Client: The target is the divalent cation tolerance protein from Cryptosporidium.

Target sequence: MADKVDEFDAILVYVTTSSQSEALLIAKTLVEQNLCACVNIIPEIRSIYSYDGKINDNIEVMLVIKSTQDLFPALEKNILELHSYEVPEIIATKIDFGHSKFINWIRETVKKE

Starting minibinder: QSESESDTEFMKERLQLILETFAENMKKQKNEGRRGLSPERQKKLLRRQLRVLKRLARRRRKRRLQQQQ

Consultant: Every structure and binding outcome here is a computer prediction, not a measurement.

Client: Binder Leu17 rests on target Ser21, Leu24 and Leu25, while binder Glu32 grazes target Asn58. Is L17I/E32M worth synthesizing for tighter binding?

Consultant: Probably not; predicted binding looks unchanged. Ile17 keeps the same partners, and Met32 only brushes target Tyr49. The target's leucine patch seems to accept either branched hydrophobic side chain.

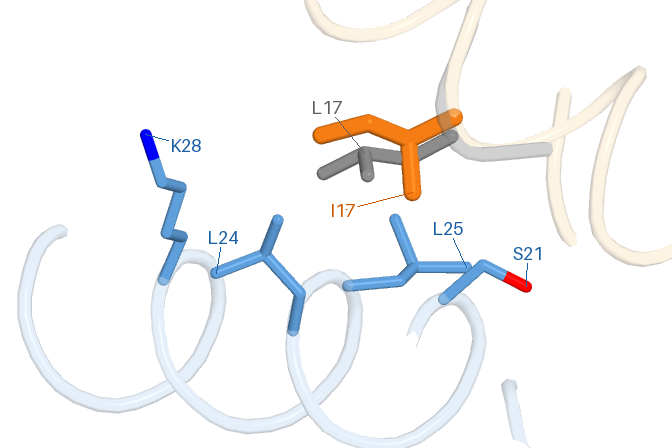
L17I beside target Ser21, Leu24, Leu25 and Lys28, with the old side chain gray, the new one orange and the target blue. Each close-up shows one of several predicted models, with close polar atoms joined by dashes; some don't hold up in repeat predictions, and the text doesn't count them.

Client: Binder Arg34 touches target Tyr49 and Tyr85 and pairs with Glu60; binder Arg59 hardly reaches target Gln33. Would you expect R34K/R59S to destabilise the complex?

Consultant: No, predicted stability stays about the same. Neither new residue holds a lasting contact, which suggests these arginines contribute little in this parent.

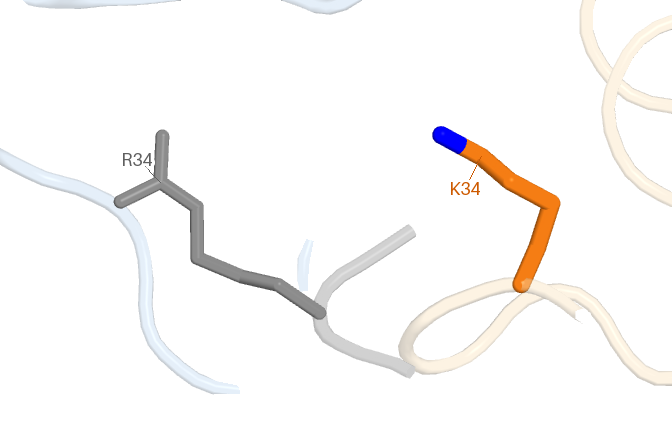
R34K, with the old binder laid onto the new pose and no target residue close enough to draw.

Client: Predict the consequence of E20L/R63Y for target engagement. Binder Glu20 and Arg63 just skim target Ser21 and Glu32, respectively.

Consultant: I expect no real change. Leu20 settles against target Ser21, and Tyr63 finds no stable partner. A small polar serine probably offers leucine little hydrophobic surface to bury.

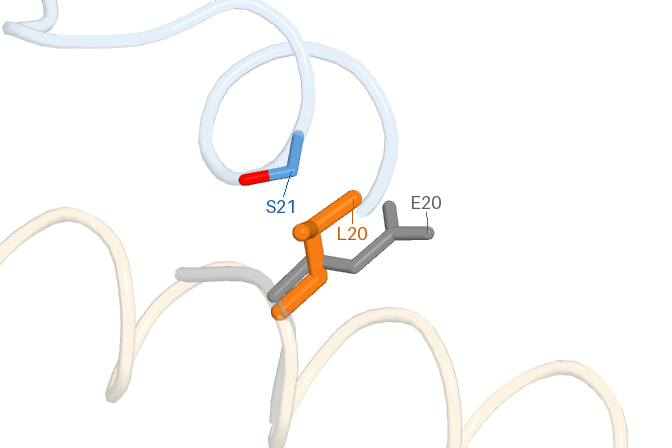
E20L beside target Ser21.

Client: Binder Glu13 lies against target Lys28 in a salt bridge, and binder Arg60 pairs with target Glu32. Is E13L/R60E worth making?

Consultant: No, it is predicted to bind far worse. Leu13 scarcely reaches target Lys28 and Glu60 on the binder has no steady partner, although binder Arg41 now touches target Glu86. Losing both salt bridges is the likely cost, but their shares cannot be separated.

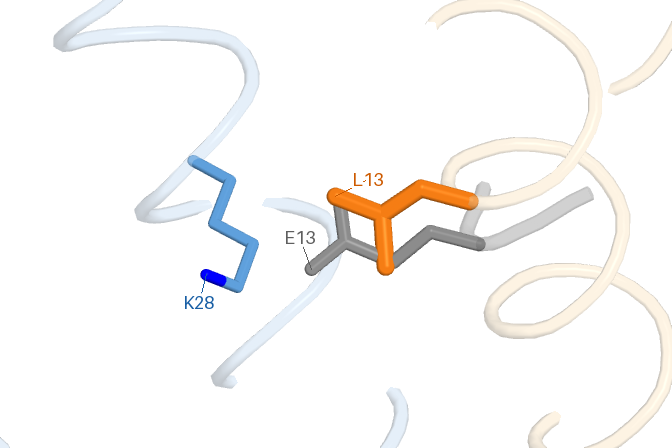
E13L beside target Lys28.

Client: E20K/R63K revisits the binder residues that skim target Ser21 and Glu32. Would it destabilise the complex?

Consultant: No, modelled stability is much the same. Lys20 leans on target Ser21, and Lys63 grazes target Asn34. Neither forms a salt bridge, and both positions appear to be tolerant ones at the rim.

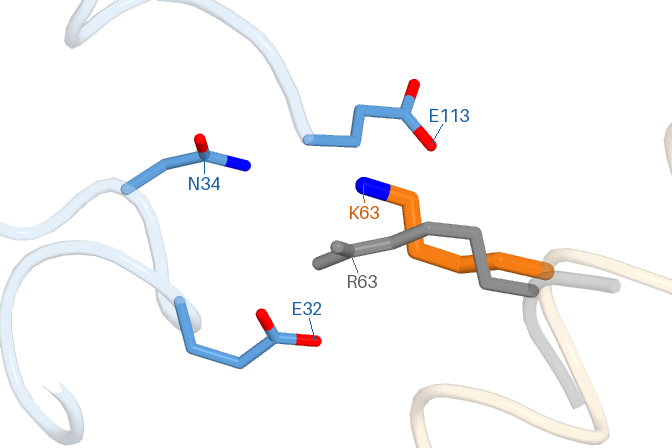
R63K with target Glu32, Asn34 and Glu113.

Client: What does R34P do to engagement? The parent still has Arg34 against target Tyr49, Tyr85 and Glu60.

Consultant: Predicted engagement is stronger, and this becomes the parent. Pro34 sits against target Tyr51 and Val87, with main-chain hydrogen bonding to Glu86 and Val87. Binder Arg35 takes over target Tyr49 and the Glu60 salt bridge. The loop probably benefits from reseating, gaining new contacts while a neighbour preserves the old ones.

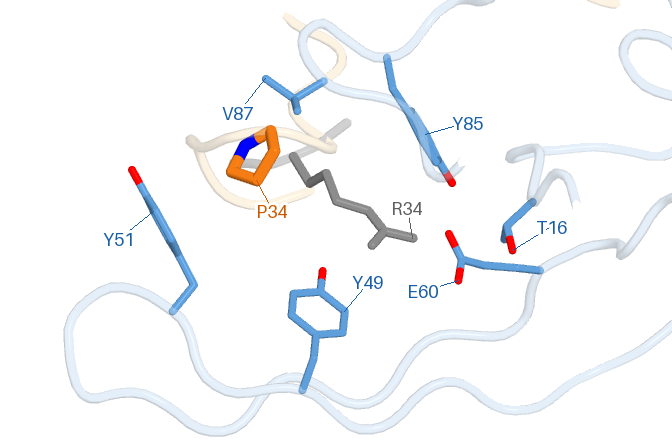
R34P among target Tyr49, Tyr51, Glu60, Tyr85 and Val87.

Client: Binder Gly36 brushes target Ser84. Binder Gln49 touches target Leu25 and Leu82 and hydrogen-bonds to the Leu82 backbone. Is G36M/Q49R worth synthesizing?

Consultant: Yes, likely worth it: predicted binding improves, and both substitutions carry forward. Met36 lies against target Tyr85. Arg49 keeps the glutamine's contacts and adds a salt bridge to target Glu22. Methionine suits an aromatic surface, and arginine can stretch across leucines to an acid, so either could explain the gain.

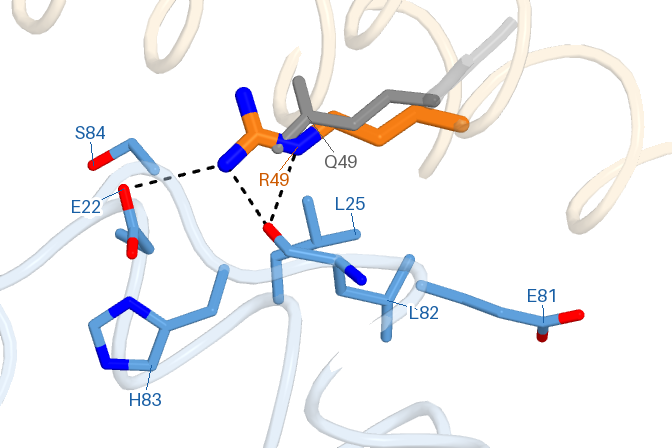
Q49R with target Glu22, Leu25 and Glu81 through Ser84.

Client: Would L45V/R49E/L56M/R59A destabilise the complex? Besides those Arg49 contacts, binder Leu45 touches target Leu82 and Ser84, and binder Leu56 touches target Thr29 and Gln33. Binder Arg59 now reaches target Glu32, Gln33, Asn34 and Glu113.

Consultant: Yes, it is predicted to be greatly destabilised. Val45 keeps only target Ser84, Met56 shifts from target Gln33 to Glu32, and Ala59 loses contact. Glu49 still touches the leucines but loses the salt bridge and hydrogen bond. An acid near target Glu22 is plausibly repelled, though any of these substitutions may contribute.

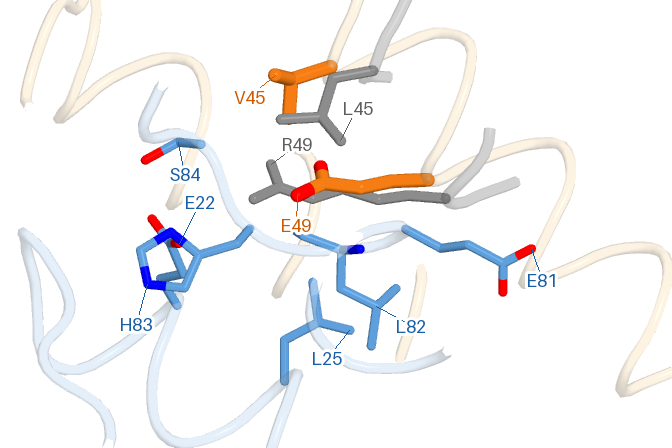
R49E and L45V with target Glu22, Leu25, Leu82 and Ser84.

Client: Predict engagement for L56M alone, replacing the leucine on target Thr29 and Gln33.

Consultant: I expect weaker engagement. Met56 again trades target Gln33 for Glu32, and binder Arg59 loses its hydrogen bond to target Asn34. Branched leucine may fit this helix surface better than flexible methionine. The drop is smaller than in the previous variant, suggesting that the other substitutions there add a cost.

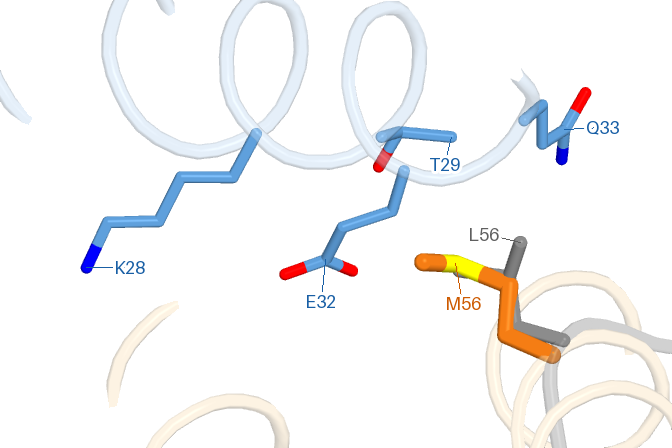
L56M with target Lys28, Thr29, Glu32 and Gln33.

Client: Binder Asn25, in the first helix, hydrogen-bonds to target Glu22. Is N25L worth making for tighter binding?

Consultant: No, predicted binding is far worse. Leu25 presses on target Ser84, and binder Leu37 loses its main-chain hydrogen bond to that serine. Beyond giving up a polar contact, a bulky nonpolar group here may disturb the way the loop docks.

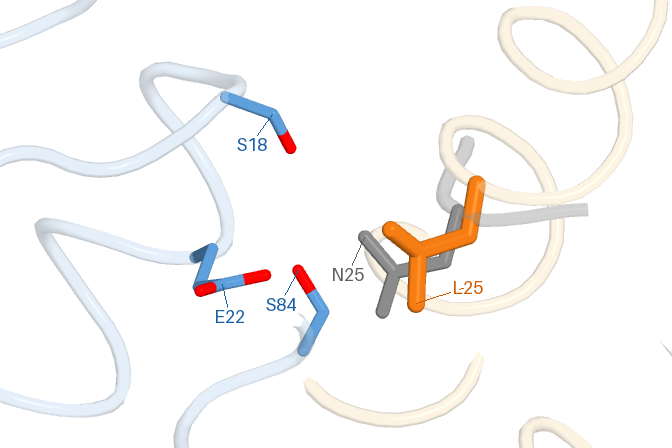
N25L among target Ser18, Glu22 and Ser84.

Client: Binder Glu3 has no lasting contact. Binder Thr21 touches target Ser21 and Glu22, hydrogen-bonding to the serine's side chain and backbone. Would E3Q/T21A destabilise the complex?

Consultant: Yes, the modelled complex is less stable. Gln3 stays unengaged, while Ala21 keeps the packing without the hydrogen bonds. Position 21 is the likelier cause, perhaps because this polar spot prefers a hydroxyl, but the variant does not isolate it.

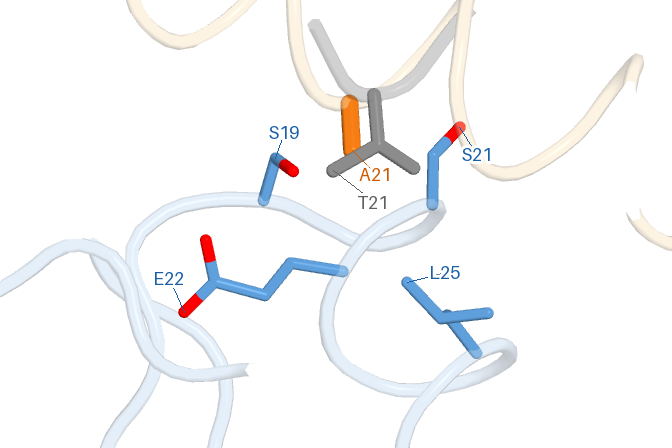
T21A with target Ser19, Ser21, Glu22 and Leu25.

Client: Binder Arg35 touches target Tyr49 and Tyr85, pairs with Glu60 and bonds backbone to backbone with Glu86. Binder Leu37 lies along target Ser84 to Glu86, with a main-chain bond to Ser84. Predict the consequence of R35K/L37K.

Consultant: Engagement is expected to strengthen, making this the parent. Both lysines keep the earlier contacts. Lys37 adds a hydrogen bond to the target's Tyr85 backbone, and binder Asn25 now touches target Ser84. Lysine's long stem and polar tip may suit this exposed loop, though the gain belongs to the pair.

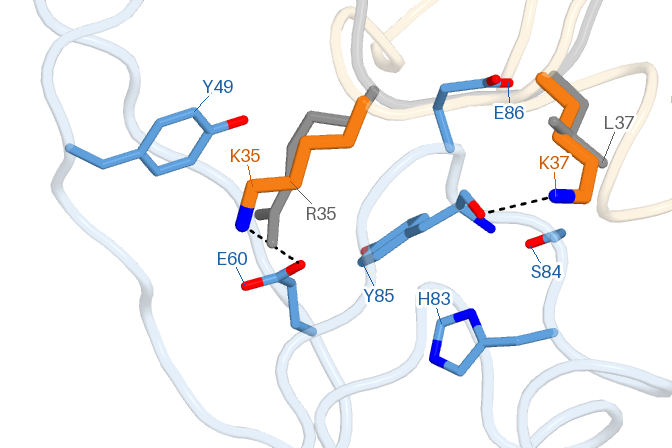
R35K and L37K with target Tyr49, Glu60, Ser84, Tyr85 and Glu86.

Client: Binder Pro34 now rests on target Tyr51, and Lys35 holds the contacts just described. Does P34Q/K35R merit synthesis?

Consultant: Probably not; computed binding is about level, so the parent stays. Gln34 also touches target Tyr51, and Arg35 matches the lysine's contacts. This suggests that reaching Tyr51 matters more than proline's rigidity, and that either positive residue serves at 35.

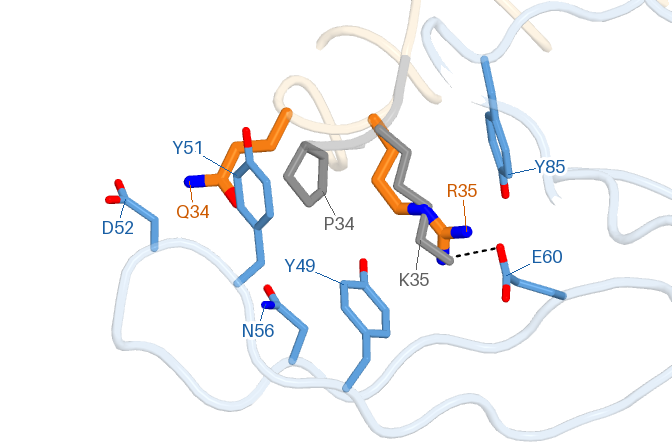
P34Q and K35R with target Tyr49, Tyr51, Glu60 and Tyr85.

Client: Binder Arg41, in the second helix, forms a salt bridge with target Glu86. Would you expect R41G to destabilise the complex?

Consultant: Yes, I expect it to. Gly41 makes no steady contact, binder Lys35 slips off target Tyr49, and binder Asn25 leaves target Ser84. The missing charge pair probably matters, and glycine may also loosen the helix next to the loop.

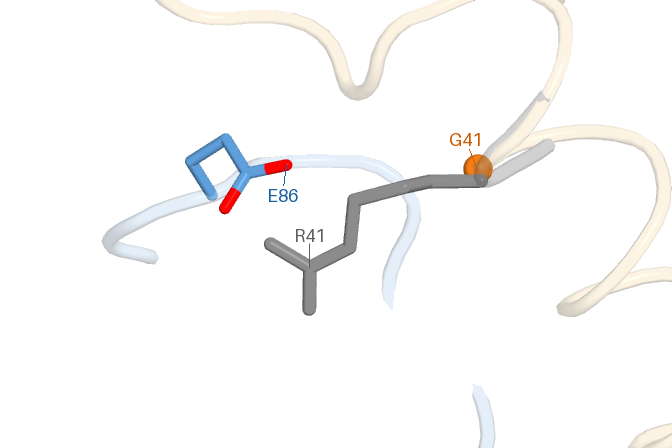
R41G beside target Glu86.

Client: How would S6K/R14M/T21S/G33E affect engagement? Binder Ser6 and Gly33 have no stable partners, binder Arg14 touches target Lys28, and binder Thr21 still hydrogen-bonds to target Ser21.

Consultant: Predicted engagement is stronger, and all four carry forward. Met14 covers target Lys28 and Thr29, and binder Phe10 gains contact with target Glu32. Binder Ser21 keeps the packing on target Ser21 and Glu22, now bonding to that serine through its own backbone, so threonine's particular bonds seem dispensable. Lys6 and Glu33 stay unengaged, and binder Asn25 and Lys37 each lose a hydrogen bond. Removing a positive charge beside target Lys28 may help, but no substitution can be credited alone.

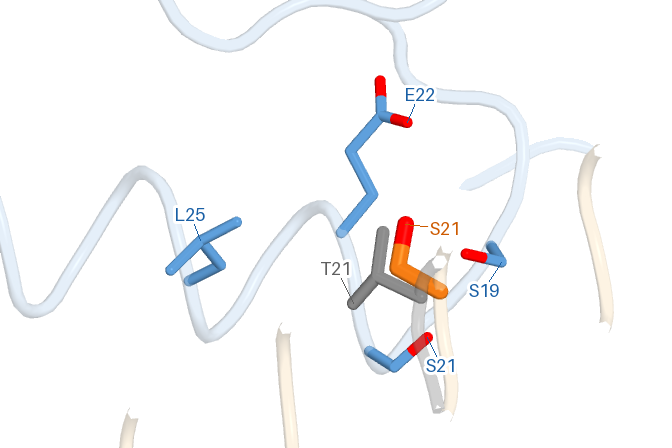
T21S with target Ser19, Ser21, Glu22 and Leu25.

Client: Binder Glu20 still only grazes target Ser21. Is E20A worth synthesizing?

Consultant: Probably not; predicted binding hardly moves. Ala20 makes the same glancing contact. With leucine and lysine also tolerated, this side chain seems to matter little.

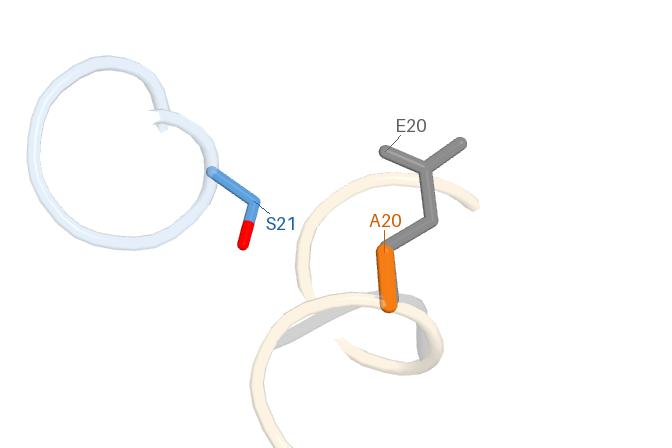
E20A beside target Ser21.

Client: Binder Arg61 has no regular partner on the target. Would R61K destabilise the complex?

Consultant: No, stability is expected to stay the same. Lys61 is equally unengaged, as fits a conservative swap outside the interface. Binder Glu24 gains hydrogen bonds to target Ser19 and Ser21 without apparent benefit.

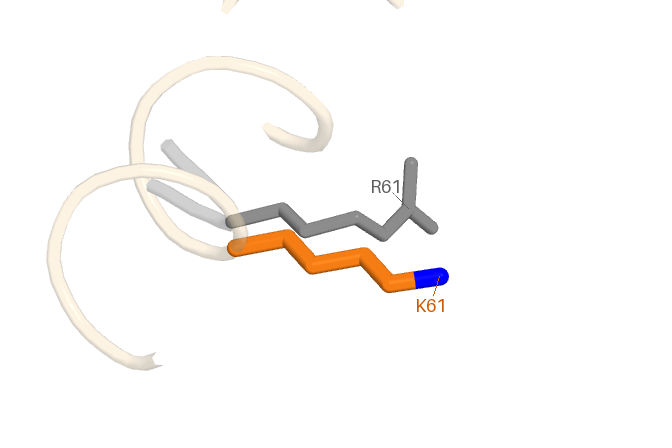
R61K, with no target residue near enough to draw.

Client: Binder Lys35 pairs with target Glu60 beside the tyrosines, and binder Arg49 with target Glu22 beside the leucines. Predict the consequence of K35M/R49L.

Consultant: Predicted engagement is much weaker. Met35 retains target Tyr49, Tyr85 and the Glu86 main-chain bond, and Leu49 retains target Leu25 and Leu82. Both salt bridges disappear, along with the hydrogen bond to the target's Leu82 backbone. Packing alone seems insufficient at one or both positions.

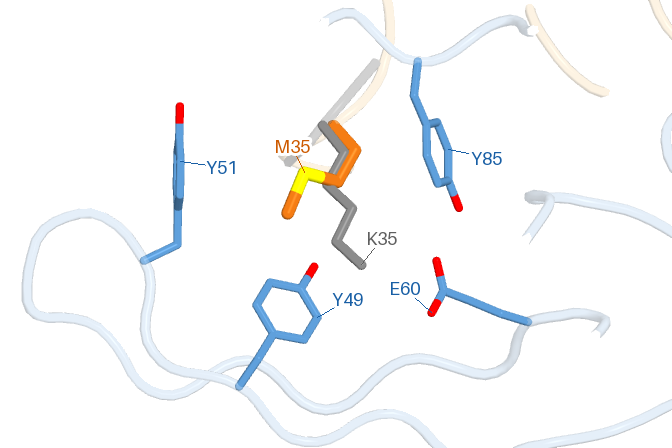
K35M with target Tyr49, Tyr51, Glu60 and Tyr85.

Client: Which design is best overall?

Consultant: The one combining R34P, G36M/Q49R, R35K/L37K and S6K/R14M/T21S/G33E. It is predicted to bind far better than the start, and its interface is modelled with confidence.

Final sequence: QSESEKDTEFMKEMLQLILESFAENMKKQKNEEPKMKSPERQKKLLRRRLRVLKRLARRRRKRRLQQQQ

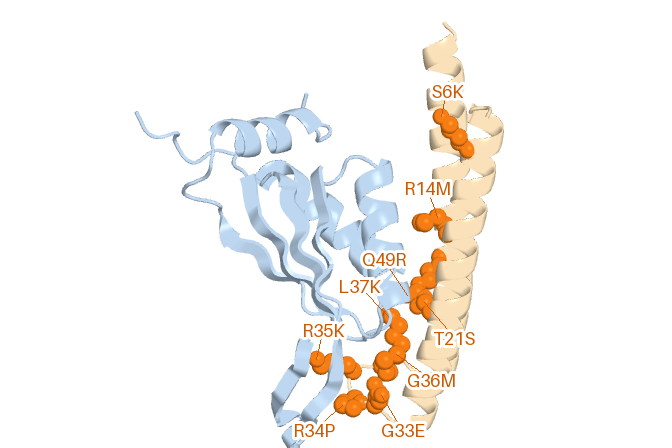
The final complex, with the target pale blue, the binder pale orange and side chains that differ from the start as orange spheres.

Client: What does this target want from a binder?

Consultant: The predictions favor a modest hydrophobic centre surrounded by matched charges. Binder Leu17, Ile18, Leu45 and Val52 cover the patch formed by target Leu24, Leu25 and Leu82. Long positive side chains meet the target's acids: lysine or arginine at binder position 35 for Glu60, and arginines at 41 for Glu86, 49 for Glu22, 55 for Glu81 and 60 for Glu32. Target Lys28 is met by binder Glu13 and the uncharged Met14.

They also favor a binder loop whose backbone bonds to target Ser84 and Glu86, with proline or glutamine at 34 against target Tyr51, methionine at 36 against target Tyr85, and lysine at 37. In the binder's helices, they support serine or threonine at 21, asparagine at 25 and leucine at 56, while 20, 61 and 63 tolerate change.

The clearest things to avoid, each predicted to weaken binding on its own, are leucine at binder position 25, glycine at 41 and methionine at 56. The combined variants also argue against neutralising or reversing the binder's charges at 13, 35, 49 and 60, even where the packing survives.